The starting design was a 120-residue nanobody directed at a HigB family toxin from a type II toxin-antitoxin system of a Parachlamydiaceae bacterium.

Target sequence: MRIITKRSITECWNRYPDSKPSLAIWEERMYMADCRNHEELKKIFSTADYIPNPYFKHLTLFNIKGNDYRLGVDIFFNTGHIFLKWFGKHSEYDNINFTKLSNEGFRLC

Starting nanobody: QVQLQESGGGLVQAGGSLRLSCAASGSTSGIIYTGWYRQAPGKEREFVAGILSGGKTHYADSVKGRFTISRDNDTVYLQMNSLKPEDTAVYYCAAVKQHKSRGGYLSGYWGQGTQVTVSS

Predicted complex (target, then binder):
């Protein structure tokens, strides 16, 4: 599967350098993945969480470096495309706002 | 854990109405979003309507003006008016809970679905 916003993942680990090894592994595994739905994705990423919402096709959360970081992406299984939506520490998402998330491009916390 | 129970599905003639209910039980504190989704045979599951904890509502373009989502405590309703054969699907309730004690960790929950069949 392909990340459409490659520059954005580099920005993630430039902001949070200790996340780089874990993000690089996540990116490689996602690139090699060929998933048709969330069930197949969860077989590769057992902690992947599909978050129903009114704005995005398939908002999925991943844990990066254990519980230190959250990575949110929108997945288009029909095309195999992945769009980064936000990345940051757990504490930076205590009060998630779906409306704000939908109105902005990729958000680096 | 959160358990979601849908009800109110069934067979109805075109132009008719149905009201779906989604009752949430268990650890329901911290739910920030509840929504209705539907899946017809051979199609992807699609968004129908959603309500945020602050009361803001959203609708798919295909149902605007015909469907109304509302909430009363731990129960979310979907009033479906002017039903069309194209509305035939299994309707699923979904909820999202935010866990404050885990730095805002989100969990998604789904009901088992209720069949809605609209005959011409």
């Amino acid at each position: 599967m392909r990340i459409i916003t490659k520059r954005s993942i580099t920005e993630c680990w430039n902001r949070y350098p200790d996340s780089k090894p874990s993000l690089a592994i996540w990116e490689e595994r996602m690139y090699m993945a060929d998933c048709r739905n969330h069930e197949e994705l969860k077989k590769i990423f057992s902690t992947a969480d599909y978050i129903p919402n009114p704005y995005f096709k398939h908002l999925t959360l991943f844990n990066i470096k254990g519980n230190d970081y959250r990575l949110g992406v929108d997945i288009f299984f029909n095309t195999g495309h992945i769009f980064l939506k936000w990345f940051g520490k757990h504490s930076e998402y205590d009060n998630i706002n779906f409306t704000k998330l939908s109105n902005e491009g990729f958000r680096l916390c | 854990q959160v358990q979601l129970q849908e009800s109110g599905g069934g067979l109805v003639q075109a132009g008719g109405s149905l009201r779906l209910s989604c009752a949430a039980s268990g650890s329901t504190s911290g739910i920030i979003y509840t929504g209705w989704y539907r899946q017809a045979p051979g199609k992807e599951r699609e968004f129908v309507a959603g309500i945020l904890s602050g009361g803001k509502t959203h609708y798919a373009d295909s149902v605007k003006g015909r469907f109304t989502i509302s909430r009363d405590n731990d129960t979310v309703y979907l009033q479906m008016n002017s039903l069309k054969p194209e509305d035939t699907a299994v309707y699923y309730c979904a909820a999202v809970k935010q866990h404050k004690s885990r730095g805002g960790y989100l969990s998604g929950y789904w009901g088992q679905g209720t069949q809605v069949t609209v005959s011409s």

Residues are numbered sequentially along each chain, not by an antibody scheme. All structures were computed, and every effect reported is a model's prediction about the interface, not a measurement.

The nanobody sat across the target loop running from Asp49 to Tyr55. Its Tyr33 (CDR1), Ala94 and Val96 (CDR3), and framework Tyr37 and Trp110 surrounded target Pro52. Its CDR2 met target Pro54 and Tyr55, while CDR3 reached on to target Arg70, His90 and Asp94. All substitutions below were in the nanobody.

## Design 1

Tyr33Ser + Gly103Tyr + Leu106Asp changed a tyrosine lying on target Pro52, Asn53 and Pro54, a CDR3 glycine grazing the target, and a CDR3 leucine against target Ile51. With these substitutions, the nanobody was predicted to bind far worse than the starting design. No reliable pose emerged. Losing the ring or placing a charge beside a hydrophobic residue could each have contributed.

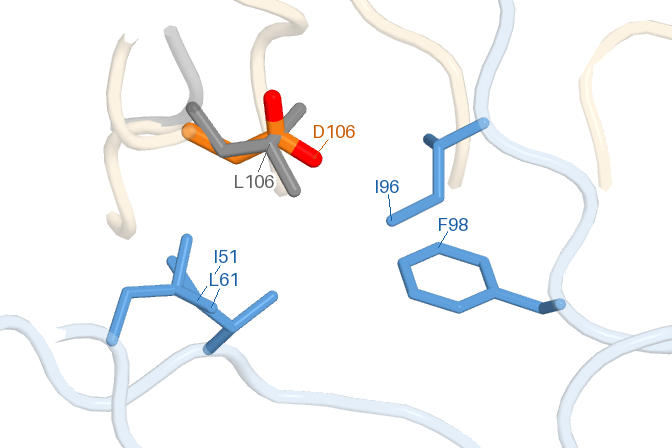
Leu106Asp overlaid on the earlier pose, with the old side chain gray, the new one orange, and target Ile51, Leu61, Ile96 and Phe98 blue. The close-ups each come from a single predicted structure, whose polar contacts are dashed; the discussion ignores those that don't recur across predictions.

## Design 2

Ala94Leu + Gly104Phe enlarged two CDR3 residues: Ala94 rested on target Pro52, and the Gly104 backbone hydrogen-bonded to target Asp94. The variant was expected to bind far less avidly than the starting design. It could not be placed confidently, perhaps because one or both positions lacked room.

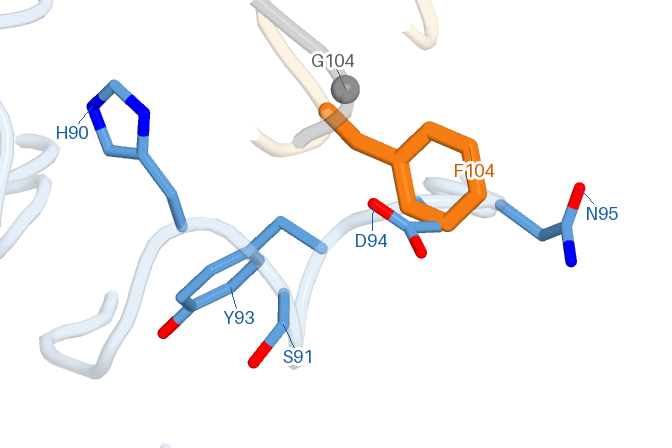
Gly104Phe overlaid on the earlier pose, near target His90, Tyr93 and Asp94.

## Design 3

Gly103Asp + Leu106Thr + Ser107Gly replaced the leucine against target Ile51 and two residues at the edge of the interface. The nanobody bearing them performed about like the starting design in predicted binding and was not kept. Asp103 made no lasting contact, Thr106 and Gly107 only brushed the target loop, and Gly104 lost its hydrogen bond. The leucine's packing thus seemed dispensable here.

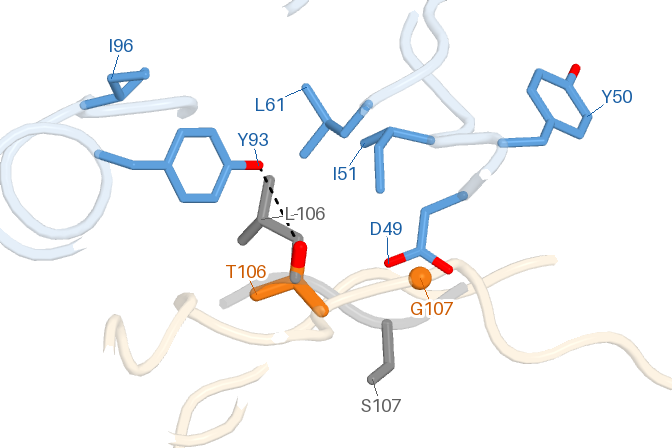
Leu106Thr + Ser107Gly beside target Asp49, Tyr50 and Ile51.

## Design 4

Tyr33Lys + Tyr105Pro + Gly108Glu altered the ring over target Pro52 to Pro54, a CDR3 tyrosine that hydrogen-bonded to target Asp49 and leaned on target Arg70, and a glycine skimming the target loop. Afterwards, predicted affinity showed a large loss, with no dependable pose. The new charges or proline's backbone restriction may have been responsible.

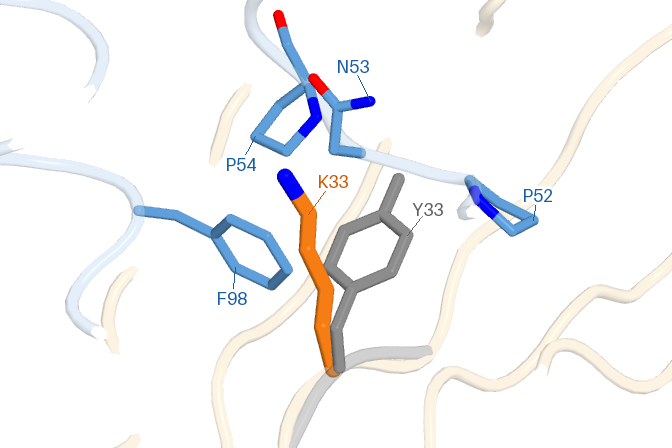
Tyr33Lys overlaid on the earlier pose, near target Pro52, Asn53 and Pro54.

## Design 5

Tyr105Gln + Leu106Val shortened the residues contacting target Asp49, Arg70 and Ile51. This variant's modelled binding was weaker than that of the starting design. Gln105 moved to target Tyr93, while Val106 met target Ile51 and Phe98 and hydrogen-bonded through its backbone to target Tyr93. These new contacts did not explain the decline.

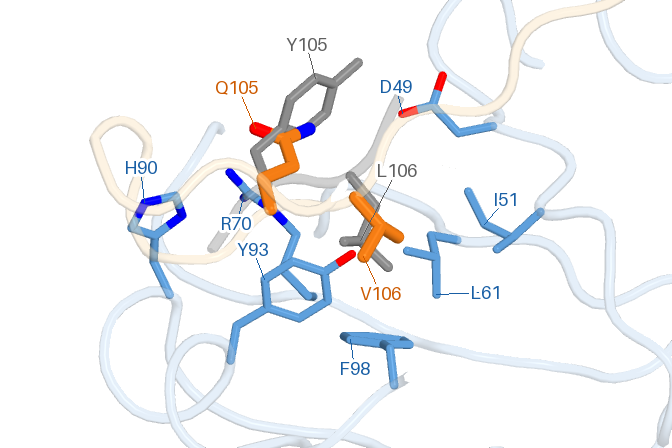
Tyr105Gln + Leu106Val among target Asp49, Ile51, Arg70, Tyr93 and Phe98.

## Design 6

Val96Ile + Arg102Ser + Leu106Phe enlarged both residues touching target Ile51 and replaced a CDR3 arginine whose backbone bonded to target His90. Predicted binding dropped sharply, and the pose was uncertain. Crowding around target Ile51 was one possible cause.

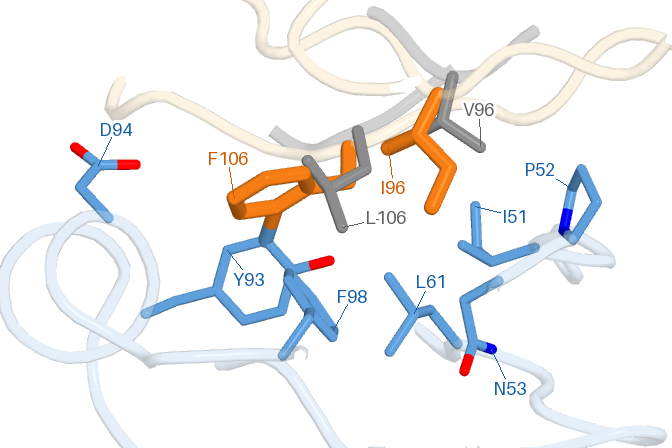
Val96Ile + Leu106Phe near target Ile51, Pro52 and Phe98.

## Design 7

Lys56Trp changed a CDR2 residue in only glancing contact with target Tyr55 and Thr99. With this substitution alone, the nanobody was predicted to bind far worse, and no convincing pose was found. The lysine's sparse contacts did not explain this, although the bulky indole or the lost charge might.

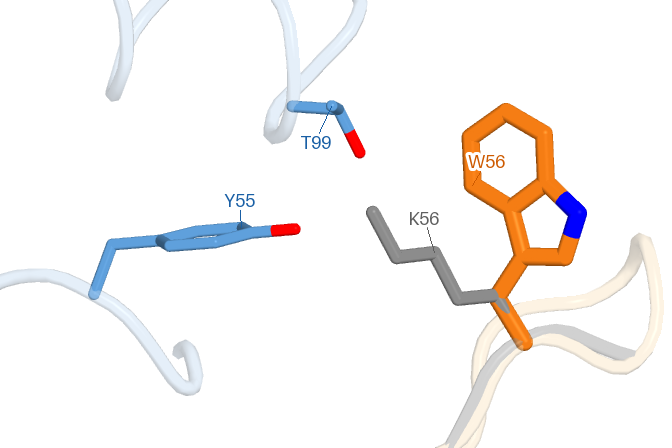
Lys56Trp overlaid on the earlier pose, near target Tyr55 and Thr99.

## Design 8

Ile32Leu + Ala94Gly + Tyr105Asn changed the CDR1 residue on target Phe98, the alanine on target Pro52, and the tyrosine at target Asp49 and Arg70. The variant was expected to bind more avidly than the starting design and became the best design so far.

Leu32 stayed on target Phe98, Gly94 scarcely reached target Pro52, and Asn105 lay against target Tyr93 and Asp94, hydrogen-bonding to the latter's backbone. Nanobody Trp110 gained a hydrogen bond to the target Tyr50 backbone, and nanobody Glu44 one to target His58. Removing a methyl group may have let the loop settle differently, but no substitution could be credited individually.

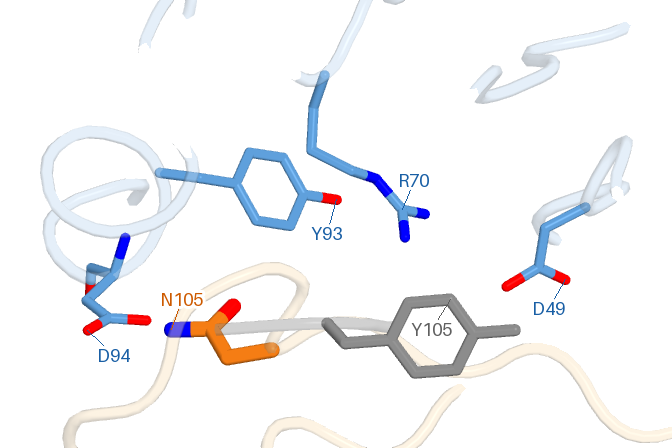
Tyr105Asn among target Asp49, Arg70, Tyr93 and Asp94.

## Design 9

Gly103Asp + Gly104Val + Leu106Asp was made on design 8. There Gly103 grazed the target, the Gly104 backbone bonded to target His90, and Leu106 nestled against target Ile51, Tyr93 and Phe98. The nanobody bearing these substitutions fell far short of the best design so far in predicted binding, with no reliable pose. Asp103 had been tolerated in design 3, so suspicion fell on the branched valine or the charge at 106.

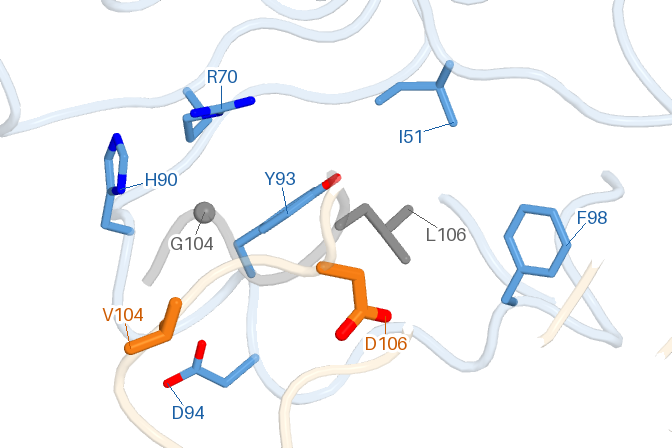
Gly104Val + Leu106Asp overlaid on the earlier pose, near target Ile51, His90, Tyr93 and Phe98.

## Design 10

Val96Ala trimmed a side chain that, in design 8, lay against target Ile51 and Phe98. Afterwards, the nanobody showed a gain in predicted affinity, and the substitution was carried forward. Ala96 kept the contact with target Phe98 and exchanged target Ile51 for Pro52. The smaller side chain probably let the target loop sit more snugly, consistent with the poor showing of the isoleucine-containing design 6.

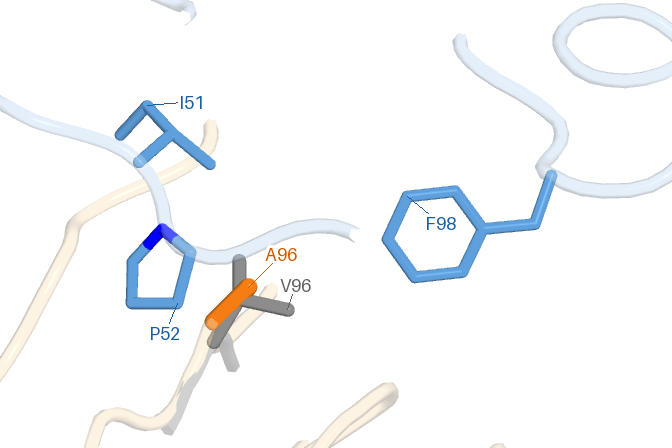
Val96Ala beside target Ile51, Pro52 and Phe98.

## Design 11

Leu52Glu + Asn105Arg was made on design 10, where Leu52 of CDR2 touched target Phe98, and Asn105 bonded to target Arg70 and rested on target Tyr93. This variant's modelled binding was stronger, and it became the best design so far.

Glu52 lay along target Tyr55 and hydrogen-bonded to it, and Arg105 did the same with target His90. These polar pairings apparently outweighed both the like charge of nearby target Arg70 and a lost salt bridge between nanobody Glu44 and target Lys57. Their separate contributions remained unknown.

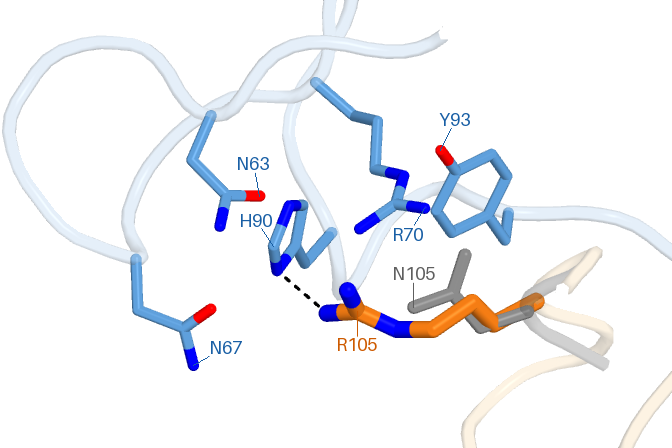
Asn105Arg among target Asn63, Asn67, Arg70, His90 and Tyr93.

## Design 12

His58Val + Arg105His + Ser107Met replaced the CDR2 histidine on target Pro54 and Tyr55, the arginine at target His90, and a peripheral serine. Predicted binding dropped steeply from design 11. Val58 kept the histidine's partners, Met107 stayed peripheral, and His105 bonded to target Arg70 while still touching target His90. However, framework Gln39 and Arg45 lost a hydrogen bond and a salt bridge to target Glu39, suggesting an unfavorable shift of the whole nanobody.

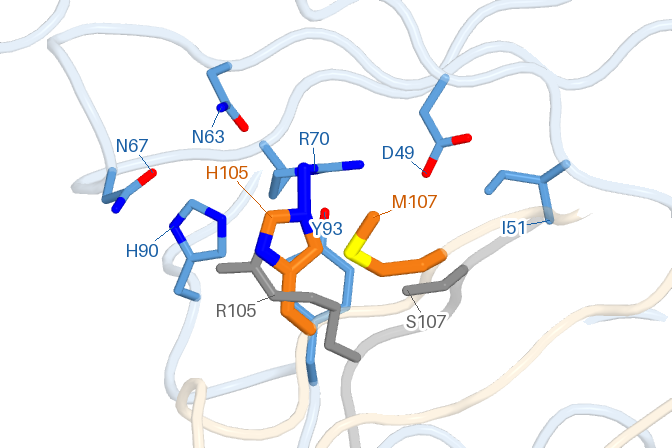
Arg105His + Ser107Met near target Asp49, Ile51, Arg70 and His90.

## Design 13

His58Thr + Gly94Arg + Leu106Phe changed the same histidine, the glycine beside target Pro52, and the leucine, which now touched target Phe98 and bonded through its backbone to target Arg70. With these substitutions, the nanobody was predicted to bind far worse than design 11, and it had no dependable pose. As with leucine in design 2, a large residue at 94 may not have fitted.

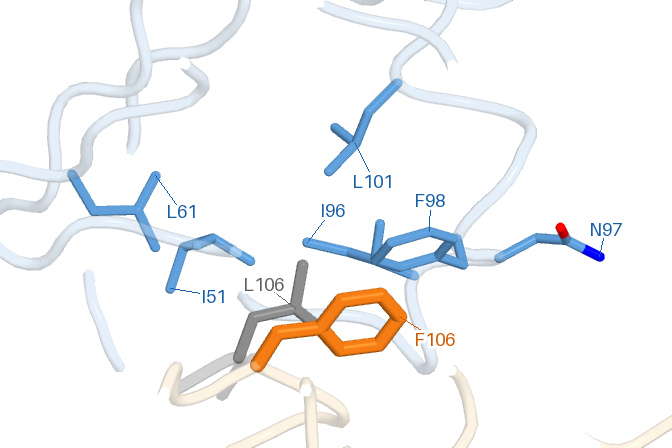
Leu106Phe overlaid on the earlier pose, near target Ile51, Ile96 and Phe98.

## Design 14

Leu32Ile + Gly94Ala + Leu106Ile restored two starting residues, at target Phe98 and Pro52, and swapped the leucine on target Phe98 for its isomer. The variant was expected to bind far less avidly than design 11. Ile32 and Ala94 resumed their original contacts, Ile106 moved to target Ile51 and Ile96, and framework hydrogen bonds to target Glu39 and His58 disappeared. Small changes of shape seemed to have disturbed distant contacts.

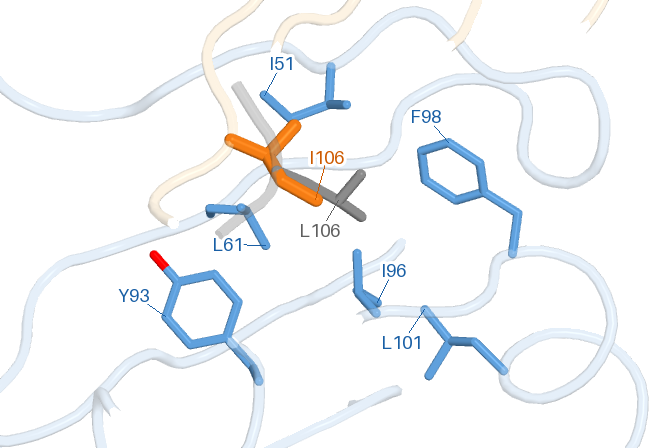
Leu106Ile among target Ile51, Ile96 and Phe98.

## Design 15

Tyr33Ile + His58Leu removed two rings that together covered target Pro52 through Tyr55. The nanobody bearing these substitutions underperformed design 11 in predicted binding. Both new residues reached only target Pro54, and the framework bonds to target Glu39 were lost, although new contacts formed elsewhere. Branched side chains probably covered this loop less fully than flat rings.

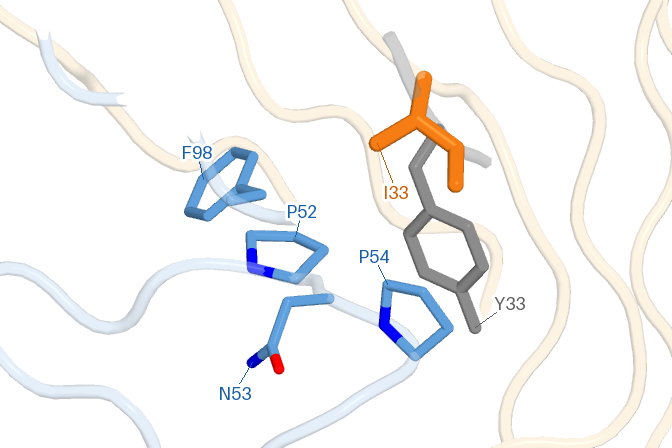
Tyr33Ile beside target Pro52, Asn53 and Pro54.

## Design 16

Leu106Trp + Gly108Ser enlarged the leucine on target Phe98 and a glycine whose backbone bonded to target Asp49. Afterwards, predicted affinity showed a loss relative to design 11. Trp106 spread over target Tyr93 and Ile96 to Phe98, and Ser108 hydrogen-bonded to target Asp49 and Tyr50. The backbone bond from 106 to target Arg70 was gone, but the contacts offered no clear explanation.

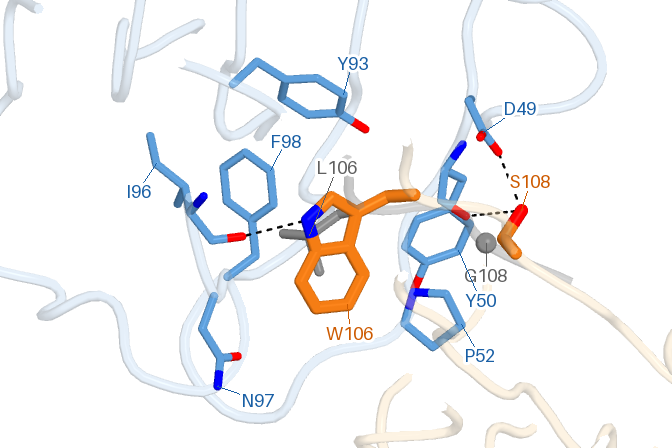
Leu106Trp + Gly108Ser among target Asp49, Tyr50, Tyr93, Ile96 and Phe98.

## The final design

Design 11 was the best overall, with a confidently modelled interface and far better predicted binding than the start. It carried Ile32Leu + Leu52Glu + Ala94Gly + Val96Ala + Tyr105Arg.

Final nanobody: QVQLQESGGGLVQAGGSLRLSCAASGSTSGILYTGWYRQAPGKEREFVAGIESGGKTHYADSVKGRFTISRDNDTVYLQMNSLKPEDTAVYYCGAAKQHKSRGGRLSGYWGQGTQVTVSS

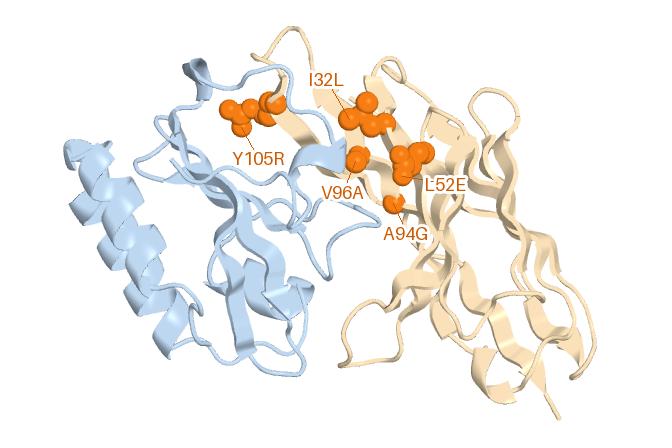
The final complex, with the target pale blue, the nanobody pale orange, and side chains differing from the start as orange spheres.

The predictions favored a binder that cradled the target loop around Pro52, with rings at nanobody positions 33, 37, 58 and 110 and very small residues at 94 and 96. Leucines at 32 and 106 covered target Phe98. At the margins, the predictions favored hydrogen-bonding side chains: Glu52 for target Tyr55, Arg105 for target His90, and framework Gln39 and Arg45 for target Glu39.

They disfavored tryptophan at 56 and designs that added bulk at 94, 96 or 104, replaced Tyr33 or His58 of the nanobody, or put aspartate or an aromatic ring at 106. Only Val96Ala and Lys56Trp were tested singly, so the other preferences remained inferences from combined substitutions.